Q: The target is the molybdopterin synthase sulfur carrier subunit from an Alphaproteobacteria bacterium.

Target sequence: MSGSITLTVNLFGAFRGHENGKPLTLSLPHGATLVQARSALKAALNDHPLIDDSALADETQILPEDAVFERDTQLAILPPVCGG

Starting antibody Fv, numbered sequentially along each chain: VH: QVQLVQSGAEVKKPGASVKVSCKASGYTFTDYEIHWVRQAPGQGLEWMGTIDPESGGTNYAQKFQGRVSMTRDTSTSTVYMELSSLRYEDTAVYYCARTIPYEDSDGRLYDGLALAYWGQGTLVTVSS VL: QSVLTQPASVSGSPGQSITISCTGTSSDIIFMQYLSWYQQHPGKAPKLMIYEASKRPSGVSSRFSGSKSGNTASLTISGLQAEDEADYYCFSLVLNPGYVFGGGTKLTVL

Folding the sequences together gives this model.
């Protein structure tokens, strides 16, 4: 049995309309990539159009494109703001 | 010249409800969350909840769940906070506040959590 | 009691530097990159002094600086002036119970 991890994603801004802003829980394989996490978010949020332009952040930083998840992690998804 | 202008002071009896308004100007109303924060006399700041004006989605502090309702009217750029079943301990100044954007290393902007712009406050007194 | 712990009061003399701490427990998940500091004079709305742990908004004196290490954020005020006498609050997202202010610190300038 391979291990899995849980990502808890706190929803902000435009994403708050989903289930009254309740945090999402994603079950992913140990070692899941940011790309895999974003794909799981798309499935959970009905392919919300802002997901690809949104930042995923942990407690210390906006995650880089090559981030991987080795353990249960608390995240925030921050929608873009239309500049100028 | 972001501006948040709140409705005037209220005096209410225990068990009543109060609805405080916060009219925003000087920016695109639907781009930023509005938070509500209260302060009882001689006490610290207490976060009550937040509303996203675009979606109408809300997040309330557990303490107020079931008693607070936050709404908005995009045609007037106004948010509202309604607190029901008022108690004496709900006597406080109530503030609305707007966030500033979070900027990543590439200069992209995201809705942030820092409360840069505050309304003037609305005193709600609960008295029999 | 807040999950973000601040000292109830601090004091300093004009010209000195002082530091106000804001600490969560080691078991708390605190989004420190979003932590902000607010100054409040009596009868006034709070004013944002520091955001994203260490950034200053336009118009805030460079005497104010913020830092973080582990589960502790710090606000440092250098060159203390009488006008700095106020209440100071930290604010962040803590996963449980959510958005929270610290309990506040009264700064007295002696």
């Amino acid at each position: 049995m391979s291990g899995s991890i849980t990502l808890t994603v706190n929803l902000f801004g435009a994403f708050r309309g989903h289930e009254n802003g309740k945090p999402l829980t994603l079950s992913l394989p140990h070692g899941a990539t940011l790309v895999q996490a974003r794909s799981a978010l798309k499935a959970a949020l009905n392919d919300h159009p802002l997901i690809d332009d949104s930042a995923l952040a942990d407690e210390t930083q906006i995650l880089p494109e090559d981030a991987v998840f080795e353990r249960d992690t608390q995240l925030a998804i921050l929608p873009p703001v239309c500049g100028g | 010249q972001v501006q948040l202008v709140q409705s005037g002071a209220e005096v209410k009896k225990p068990g009543a409800s109060v609805k405080v308004s916060c009219k925003a100007s000087g920016y695109t109303f639907t781009d930023y969350e509005i938070h509500w924060v209260r302060q009882a006399p001689g006490q610290g700041l207490e976060w009550m909840g937040t509303i996203d004006p675009e979606s109408g989605g809300t997040n309330y502090a557990q303490k107020f769940q079931g008693r607070v309702s936050m709404t908005r009217d995009t045609s007037t750029s106004t948010v509202y906070m309604e607190l029901s079943s008022l108690r004496y301990e709900d006597t406080a100044v109530y503030y609305c506040a707007r966030t500033i954007p979070y900027e990543d290393s590439d200069g992209r902007l995201y809705d942030g959590l820092a409360l840069a712009y505050w309304g003037q406050g609305t005193l709600v007194t609960v008295s029999s | 009691q807040s999950v973000l712990t601040q000292p109830a009061s601090v004091s300093g003399s004009p010209g000195q530097s002082i530091t106000i701490s804001c600490t969560g427990t080691s078991s708390d998940i605190i989004f420190m990159q979003y932590l902000s500091w607010y100054q409040q004079h009596p009868g006034k709305a709070p004013k944002l002094m520091i955001y994203e742990a260490s950034k200053r908004p336009s118009g805030v004196s460079s005497r104010f600086s913020g830092s973080k290490s582990g589960n502790t954020a710090s606000l440092t005020i250098s060159g203390l002036q009488a006008e700095d006498e106020a209440d100071y609050y930290c604010f962040s997202l803590v996963l449980n119970p959510g958005y929270v202010f610290g309990g506040g610190t009264k700064l007295t300038v002696l």

A: All structures and binding outcomes here are computed rather than measured.

Q: What happens with Y to E at position 110 of VH and Q to A at position 33 of VL?

A: Predicted affinity decreases, and the complex cannot be modelled reliably. VH Y110, in CDR-H3, originally lies against target S54, A55, L78, P79 and P80, a largely nonpolar patch that probably suits a ring better than a charge. VL Q33, in CDR-L1, meets target E59, T60 and Q61. Either replacement could be responsible.

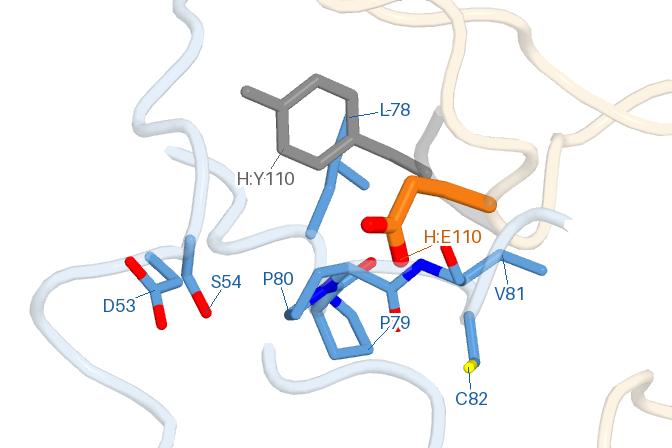
Y to E at VH position 110, overlaid on the earlier pose near target L78 and P80, with the old side chain gray, the new one orange and target residues blue. Each close-up shows one of several predicted models, with close polar atoms joined by dashes; only those that persist from model to model count as bonds in the text.

Q: What about N to S at position 59 of VH and A to V at position 53 of VL?

A: Predicted affinity increases, and this becomes the current lead. VH position 59, in CDR-H2, only grazes target R16 with either side chain, while VL position 53, in CDR-L2, makes no lasting contact. The contacts do not explain the gain.

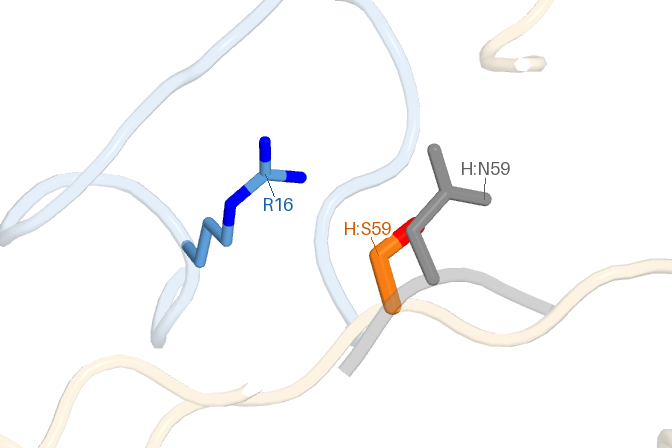
N to S at VH position 59, beside target R16.

Q: And D to N at position 31 of VH, with F to R at position 31 of VL?

A: Predicted affinity decreases, with no dependable binding arrangement. VH D31, in CDR-H1, only brushes target V81 in the current lead, whereas VL F31 rests against target D58, E59, Q74 and L75. Losing that ring is the likelier cause, even though arginine might seem suited to the nearby acids.

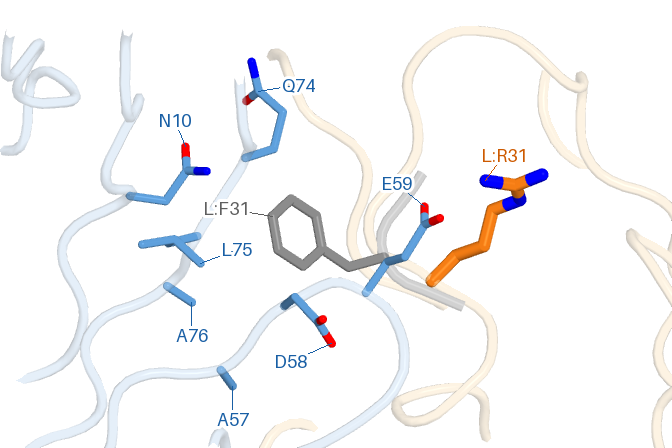
F to R at VL position 31, with target D58, E59, Q74 and L75.

Q: How does Y to N at position 102 of VH fare?

A: Predicted affinity is essentially unchanged, so the current lead stays. The CDR-H3 tyrosine leans on target L78, which asparagine hardly reaches. This ring appears dispensable.

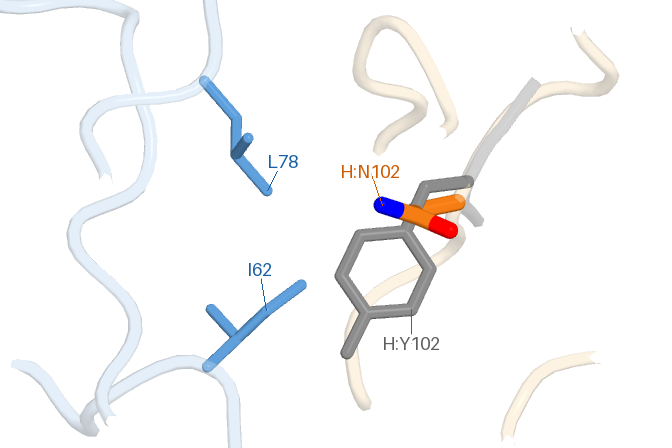
Y to N at VH position 102, near target I62 and L78.

Q: What follows from S to N at position 59 of VH and Q to D at position 33 of VL?

A: Predicted affinity decreases, and the binder's placement becomes uncertain. VH N59 restores the starting residue near target R16. VL Q33 has a backbone hydrogen bond with target E59 and touches T60, so aspartate there may be repelled by target D58 and E59. The two effects cannot be separated.

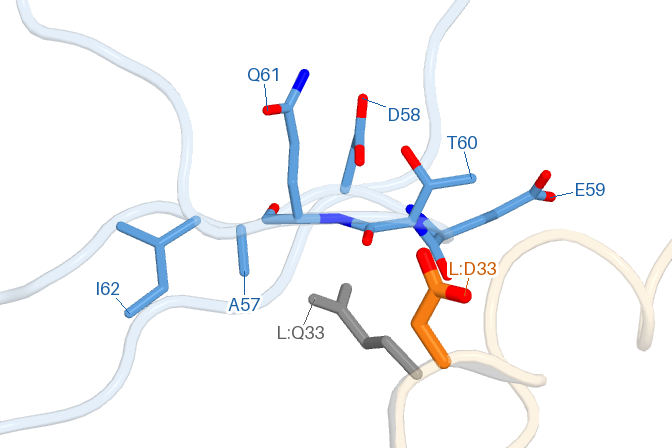
Q to D at VL position 33, overlaid on the earlier pose near target D58, E59 and T60.

Q: The next step pairs D to S at position 31 of VH with N to I at position 96 of VL. What happens?

A: Predicted affinity holds steady, and neither change is kept. VH S31 skims target V81, as aspartate does, and also C82. VL position 96, in CDR-L3, gives up faint contacts with target N10 and P23. Elsewhere, VH S59 gains a hydrogen bond to target R16 while VL Q33 loses its bond with target E59, perhaps an even trade.

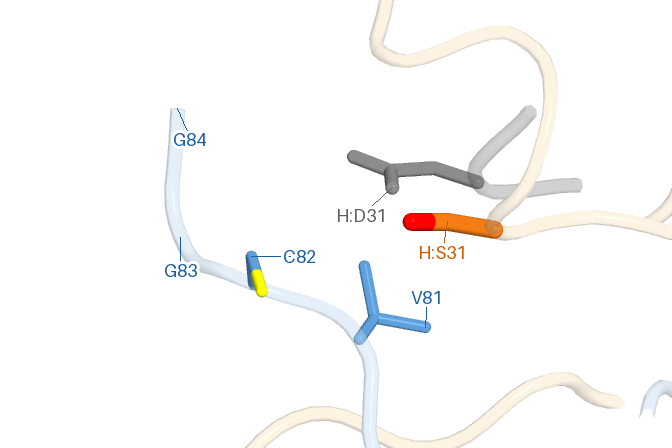
D to S at VH position 31, near target V81 and C82.

Q: What does Y to A at position 99 of VL do?

A: Predicted affinity increases, making this the current lead. The CDR-L3 tyrosine touches target F12, and alanine gives up that contact. However, VH S59 now hydrogen-bonds to target R16, and VL F31 reaches target A76. Removing the bulky ring may let the surrounding loops settle better.

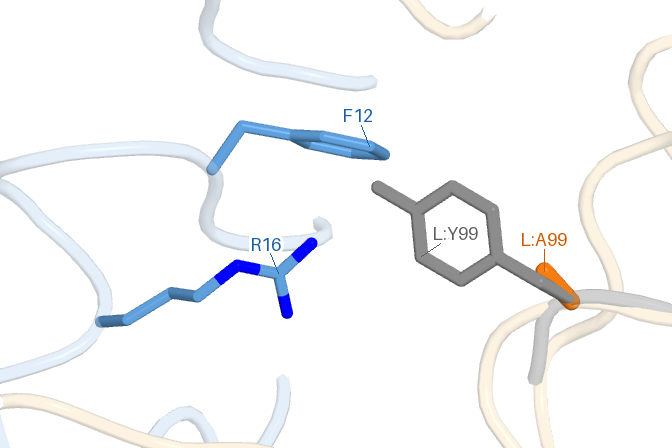
Y to A at VL position 99, with target F12 and R16.

Q: And D to E at position 104 of VH, with I to T at position 30 of VL?

A: Predicted affinity decreases. The longer VH E104, in CDR-H3, makes fuller contact with target I62, while VL T30 keeps only a light touch on target E59, losing those on N10 and Q74. VH Y110 also leaves target P79 and P80, and VL F31 leaves target A76. These losses may outweigh the gains, including new contacts with target N20 and P23.

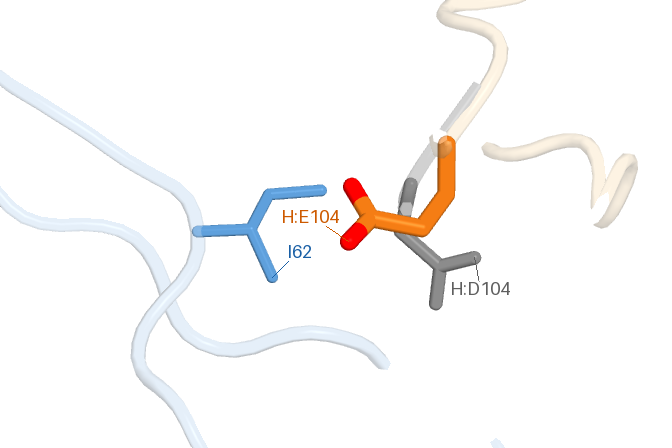
D to E at VH position 104, beside target I62.

Q: What about L to F at position 113 of VH and P to A at position 97 of VL?

A: Predicted affinity increases, and both changes enter the current lead. In CDR-H3, leucine scarcely reaches target F12, but phenylalanine sits against F12 and L78. In CDR-L3, alanine replaces a proline with no stable contact, touches target F12 and hydrogen-bonds through its backbone to target R16. Better enclosure of F12 plausibly helps, though neither change can claim the credit alone.

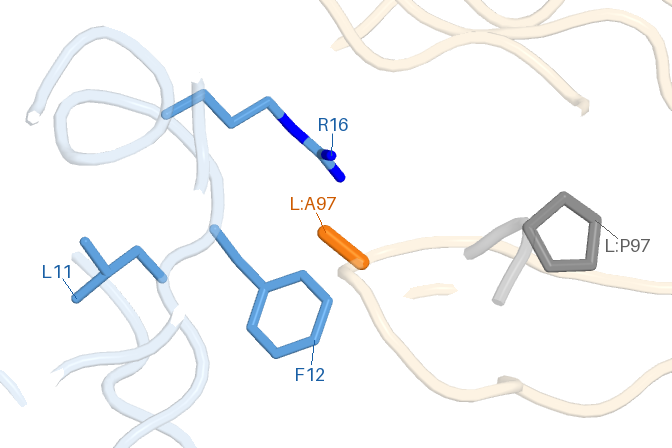
P to A at VL position 97, with the old binder overlaid on the new pose near target L11, F12 and R16.

Q: How about M to Y at position 32 of VL?

A: Predicted affinity decreases. This CDR-L1 methionine has no persistent contact in the current lead, and tyrosine only grazes target E59. VH Y110 loses target P80, while small gains appear at target P79 and N10. The contacts give no clear reason for the decline.

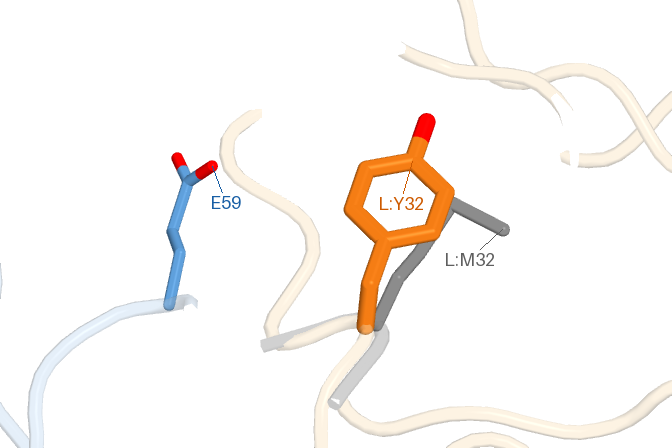
M to Y at VL position 32, beside target E59.

Q: What comes of Y to H at position 110 of VH?

A: Predicted affinity decreases sharply. Tyrosine spans target S54, A55, I62, L78 and P80. Histidine keeps A55 and adds a hydrogen bond to the backbone of L78, but loses the rest. This isolated change suggests that broad coverage of the patch matters more than an extra polar bond.

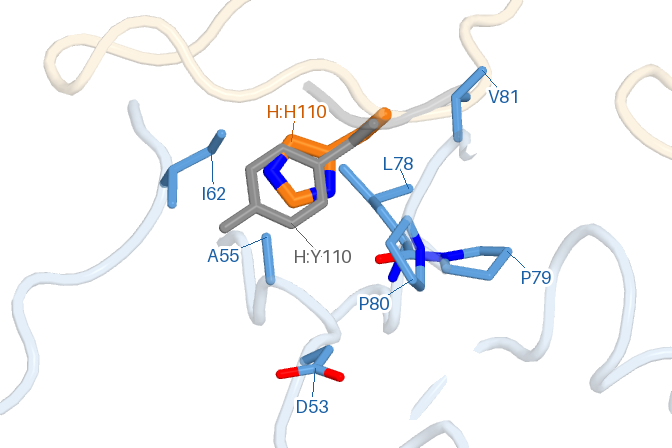
Y to H at VH position 110, with target A55, I62, L78 and P80.

Q: And I to V at position 29 of VL?

A: Predicted affinity stays about level, and the change is not kept. Neither side chain at this CDR-L1 position engages the target consistently, so trimming a carbon probably matters little.

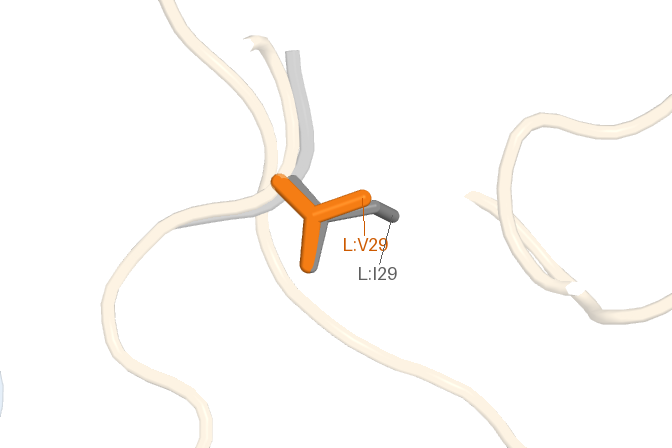
I to V at VL position 29, with no target residue close enough to draw.

Q: What happens with F to L at position 113 of VH and A to L at position 97 of VL?

A: There is a large decrease in predicted affinity. Neither leucine holds onto the target, so VH position 113 loses target F12 and L78, and VL position 97 loses target F12 and the bond to R16. New CDR-H3 contacts with target I62, P79 and G83 evidently do not compensate. This supports the value of the phenylalanine and alanine as a pair.

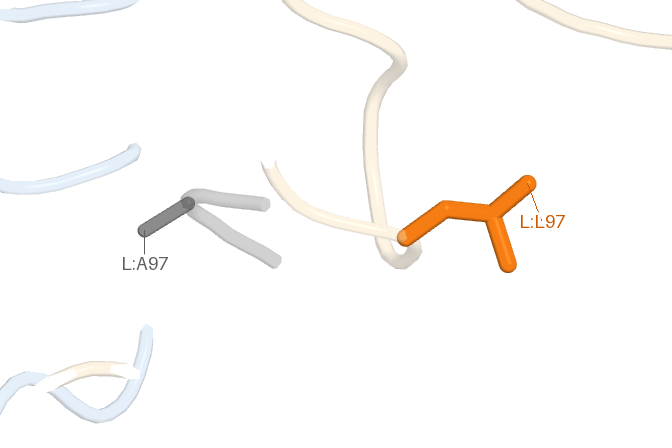
A to L at VL position 97, with the old binder overlaid on the new pose and no target residue close enough to draw.

Q: What about V to T at position 94 of VL?

A: Predicted affinity shows no real change, so valine stays. These similarly shaped side chains both lack regular target contact at this CDR-L3 position.

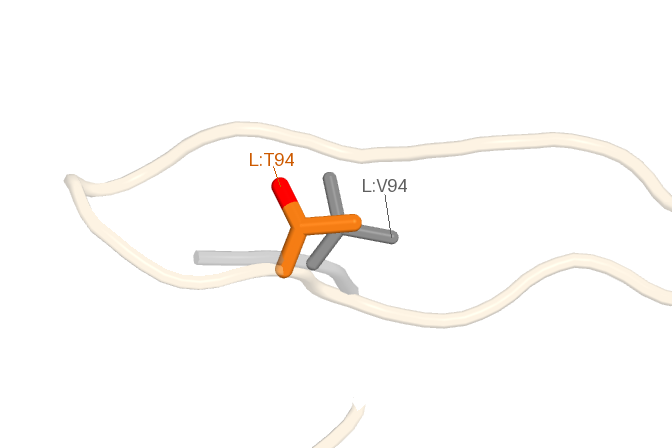
V to T at VL position 94, with no target residue close enough to draw.

Q: How does Y to H at position 110 of VH fare alongside Q to L at position 33 of VL?

A: Predicted affinity decreases steeply. VH H110 again touches target A55 and bonds to the L78 backbone, abandoning the wider patch. VL L33 touches target T60 and Q61 but loses glutamine's contact with E59 and hydrogen bond to the D58 backbone. Histidine alone gives a large decrease, so leucine's own effect is unclear.

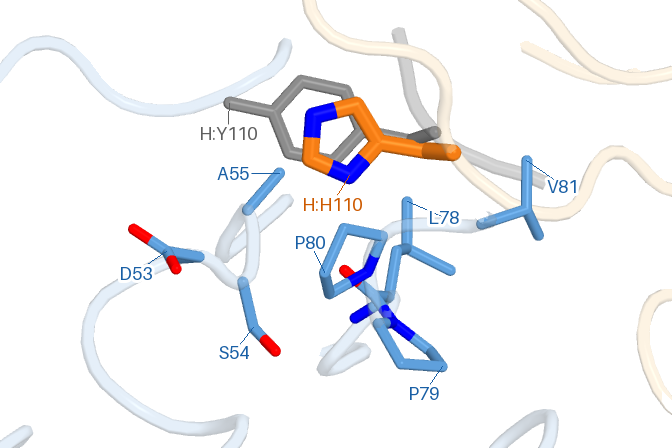
Y to H at VH position 110, with target S54, A55, L78 and P80.

Q: And Y to Q at position 32 with D to Q at position 111, both in VH?

A: Predicted affinity increases, and the pair joins the current lead. In CDR-H1, Q32 has less contact with target V81 than tyrosine does. In CDR-H3, Q111 keeps the backbone hydrogen bond with target P79 and adds close contact with G13 and P79. A longer, neutral side chain may suit these uncharged residues, although that change is not tested alone.

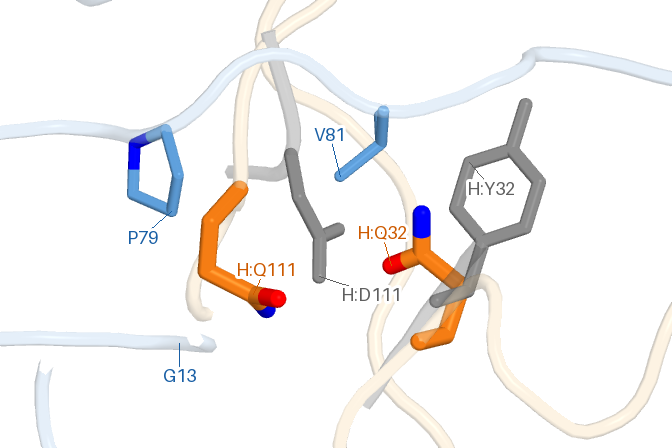
D to Q at VH position 111 and Y to Q at VH position 32, with target G13, P79 and V81.

Q: What results from L to N at position 109 of VH and L to F at position 95 of VL?

A: Predicted affinity decreases greatly. VL F95, in CDR-L3, goes from leucine's slight touch on target Q74 to contacts with D58, E59 and Q74 through A76, plus a backbone bond to N10. But VH N109, in CDR-H3, loses leucine's backbone hydrogen bond with target V81 and its contact with G83. That loss may dominate, or F95 may crowd the patch used by VL F31.

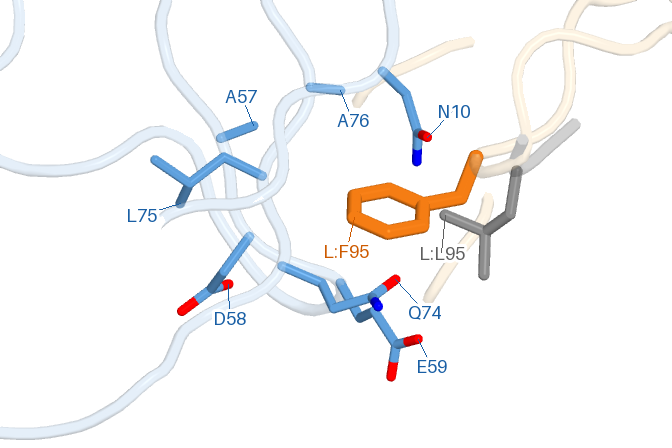
L to F at VL position 95, with the old binder overlaid on the new pose near target N10, E59 and Q74.

Q: What about S to R at position 55 of VH and F to V at position 31 of VL?

A: Predicted affinity decreases. In CDR-H2, serine's light contacts with target G13, A14 and G17 give way to arginine resting on A14. VL V31 keeps only target E59, surrendering N10, D58, Q74, L75 and A76, and neighbouring VL Q33 loses its bond to target D58. The missing ring is the likelier cause, despite new hydrogen bonds to target E59 and C82.

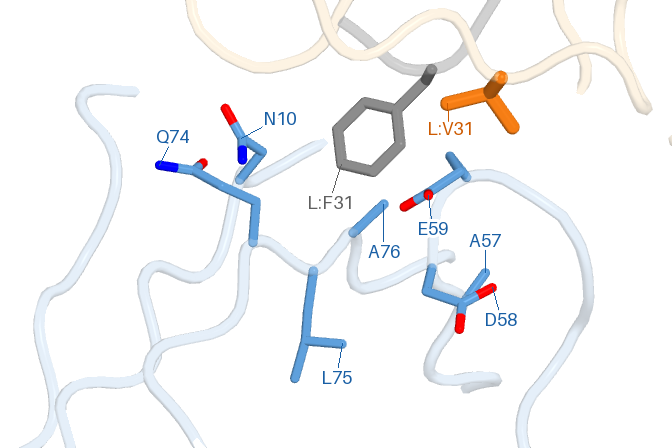
F to V at VL position 31, with target N10, D58, E59 and Q74 through A76.

Q: Which design comes out best overall?

A: The current lead, whose predicted affinity is far above the start and whose interface is modelled with confidence. It carries Q32, S59, Q111 and F113 in VH, and V53, A97 and A99 in VL.

Final design: VH: QVQLVQSGAEVKKPGASVKVSCKASGYTFTDQEIHWVRQAPGQGLEWMGTIDPESGGTSYAQKFQGRVSMTRDTSTSTVYMELSSLRYEDTAVYYCARTIPYEDSDGRLYQGFALAYWGQGTLVTVSS VL: QSVLTQPASVSGSPGQSITISCTGTSSDIIFMQYLSWYQQHPGKAPKLMIYEVSKRPSGVSSRFSGSKSGNTASLTISGLQAEDEADYYCFSLVLNAGAVFGGGTKLTVL

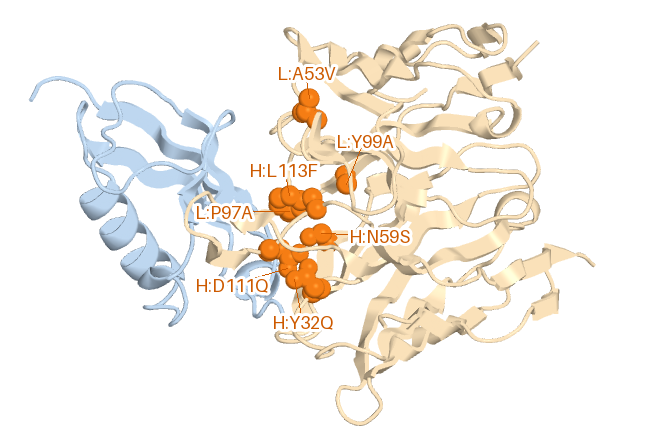
The whole final complex, with the target pale blue, the binder pale orange and side chains that differ from the start as orange spheres.

Q: What does this target want from a binder?

A: The predictions favor broad aromatic contact in particular places: VH Y110 across target S54, A55, I62 and L78, VH F113 against target F12 and L78, and VL F31 over target N10, D58, E59 and Q74 through A76. The evidence is most direct for Y110. Small side chains are favored at VL 99 and, alongside VH F113, at VL 97.

Polar contacts complete the modelled interface. Target R16 forms a salt bridge with VH E33 and hydrogen bonds with VH S59 and the VL A97 backbone. VH L109 and Q111 pair backbone to backbone with target V81 and P79, and VL Q33 bonds to the target D58 backbone.

The predictions argue against histidine at VH 110 and tyrosine at VL 32. Paired changes also caution against replacing VL F31 or VH L109, enlarging VL A97, or placing an acid at VH 110 or VL 33. Extra contacts elsewhere do not reliably make up for disturbing these positions.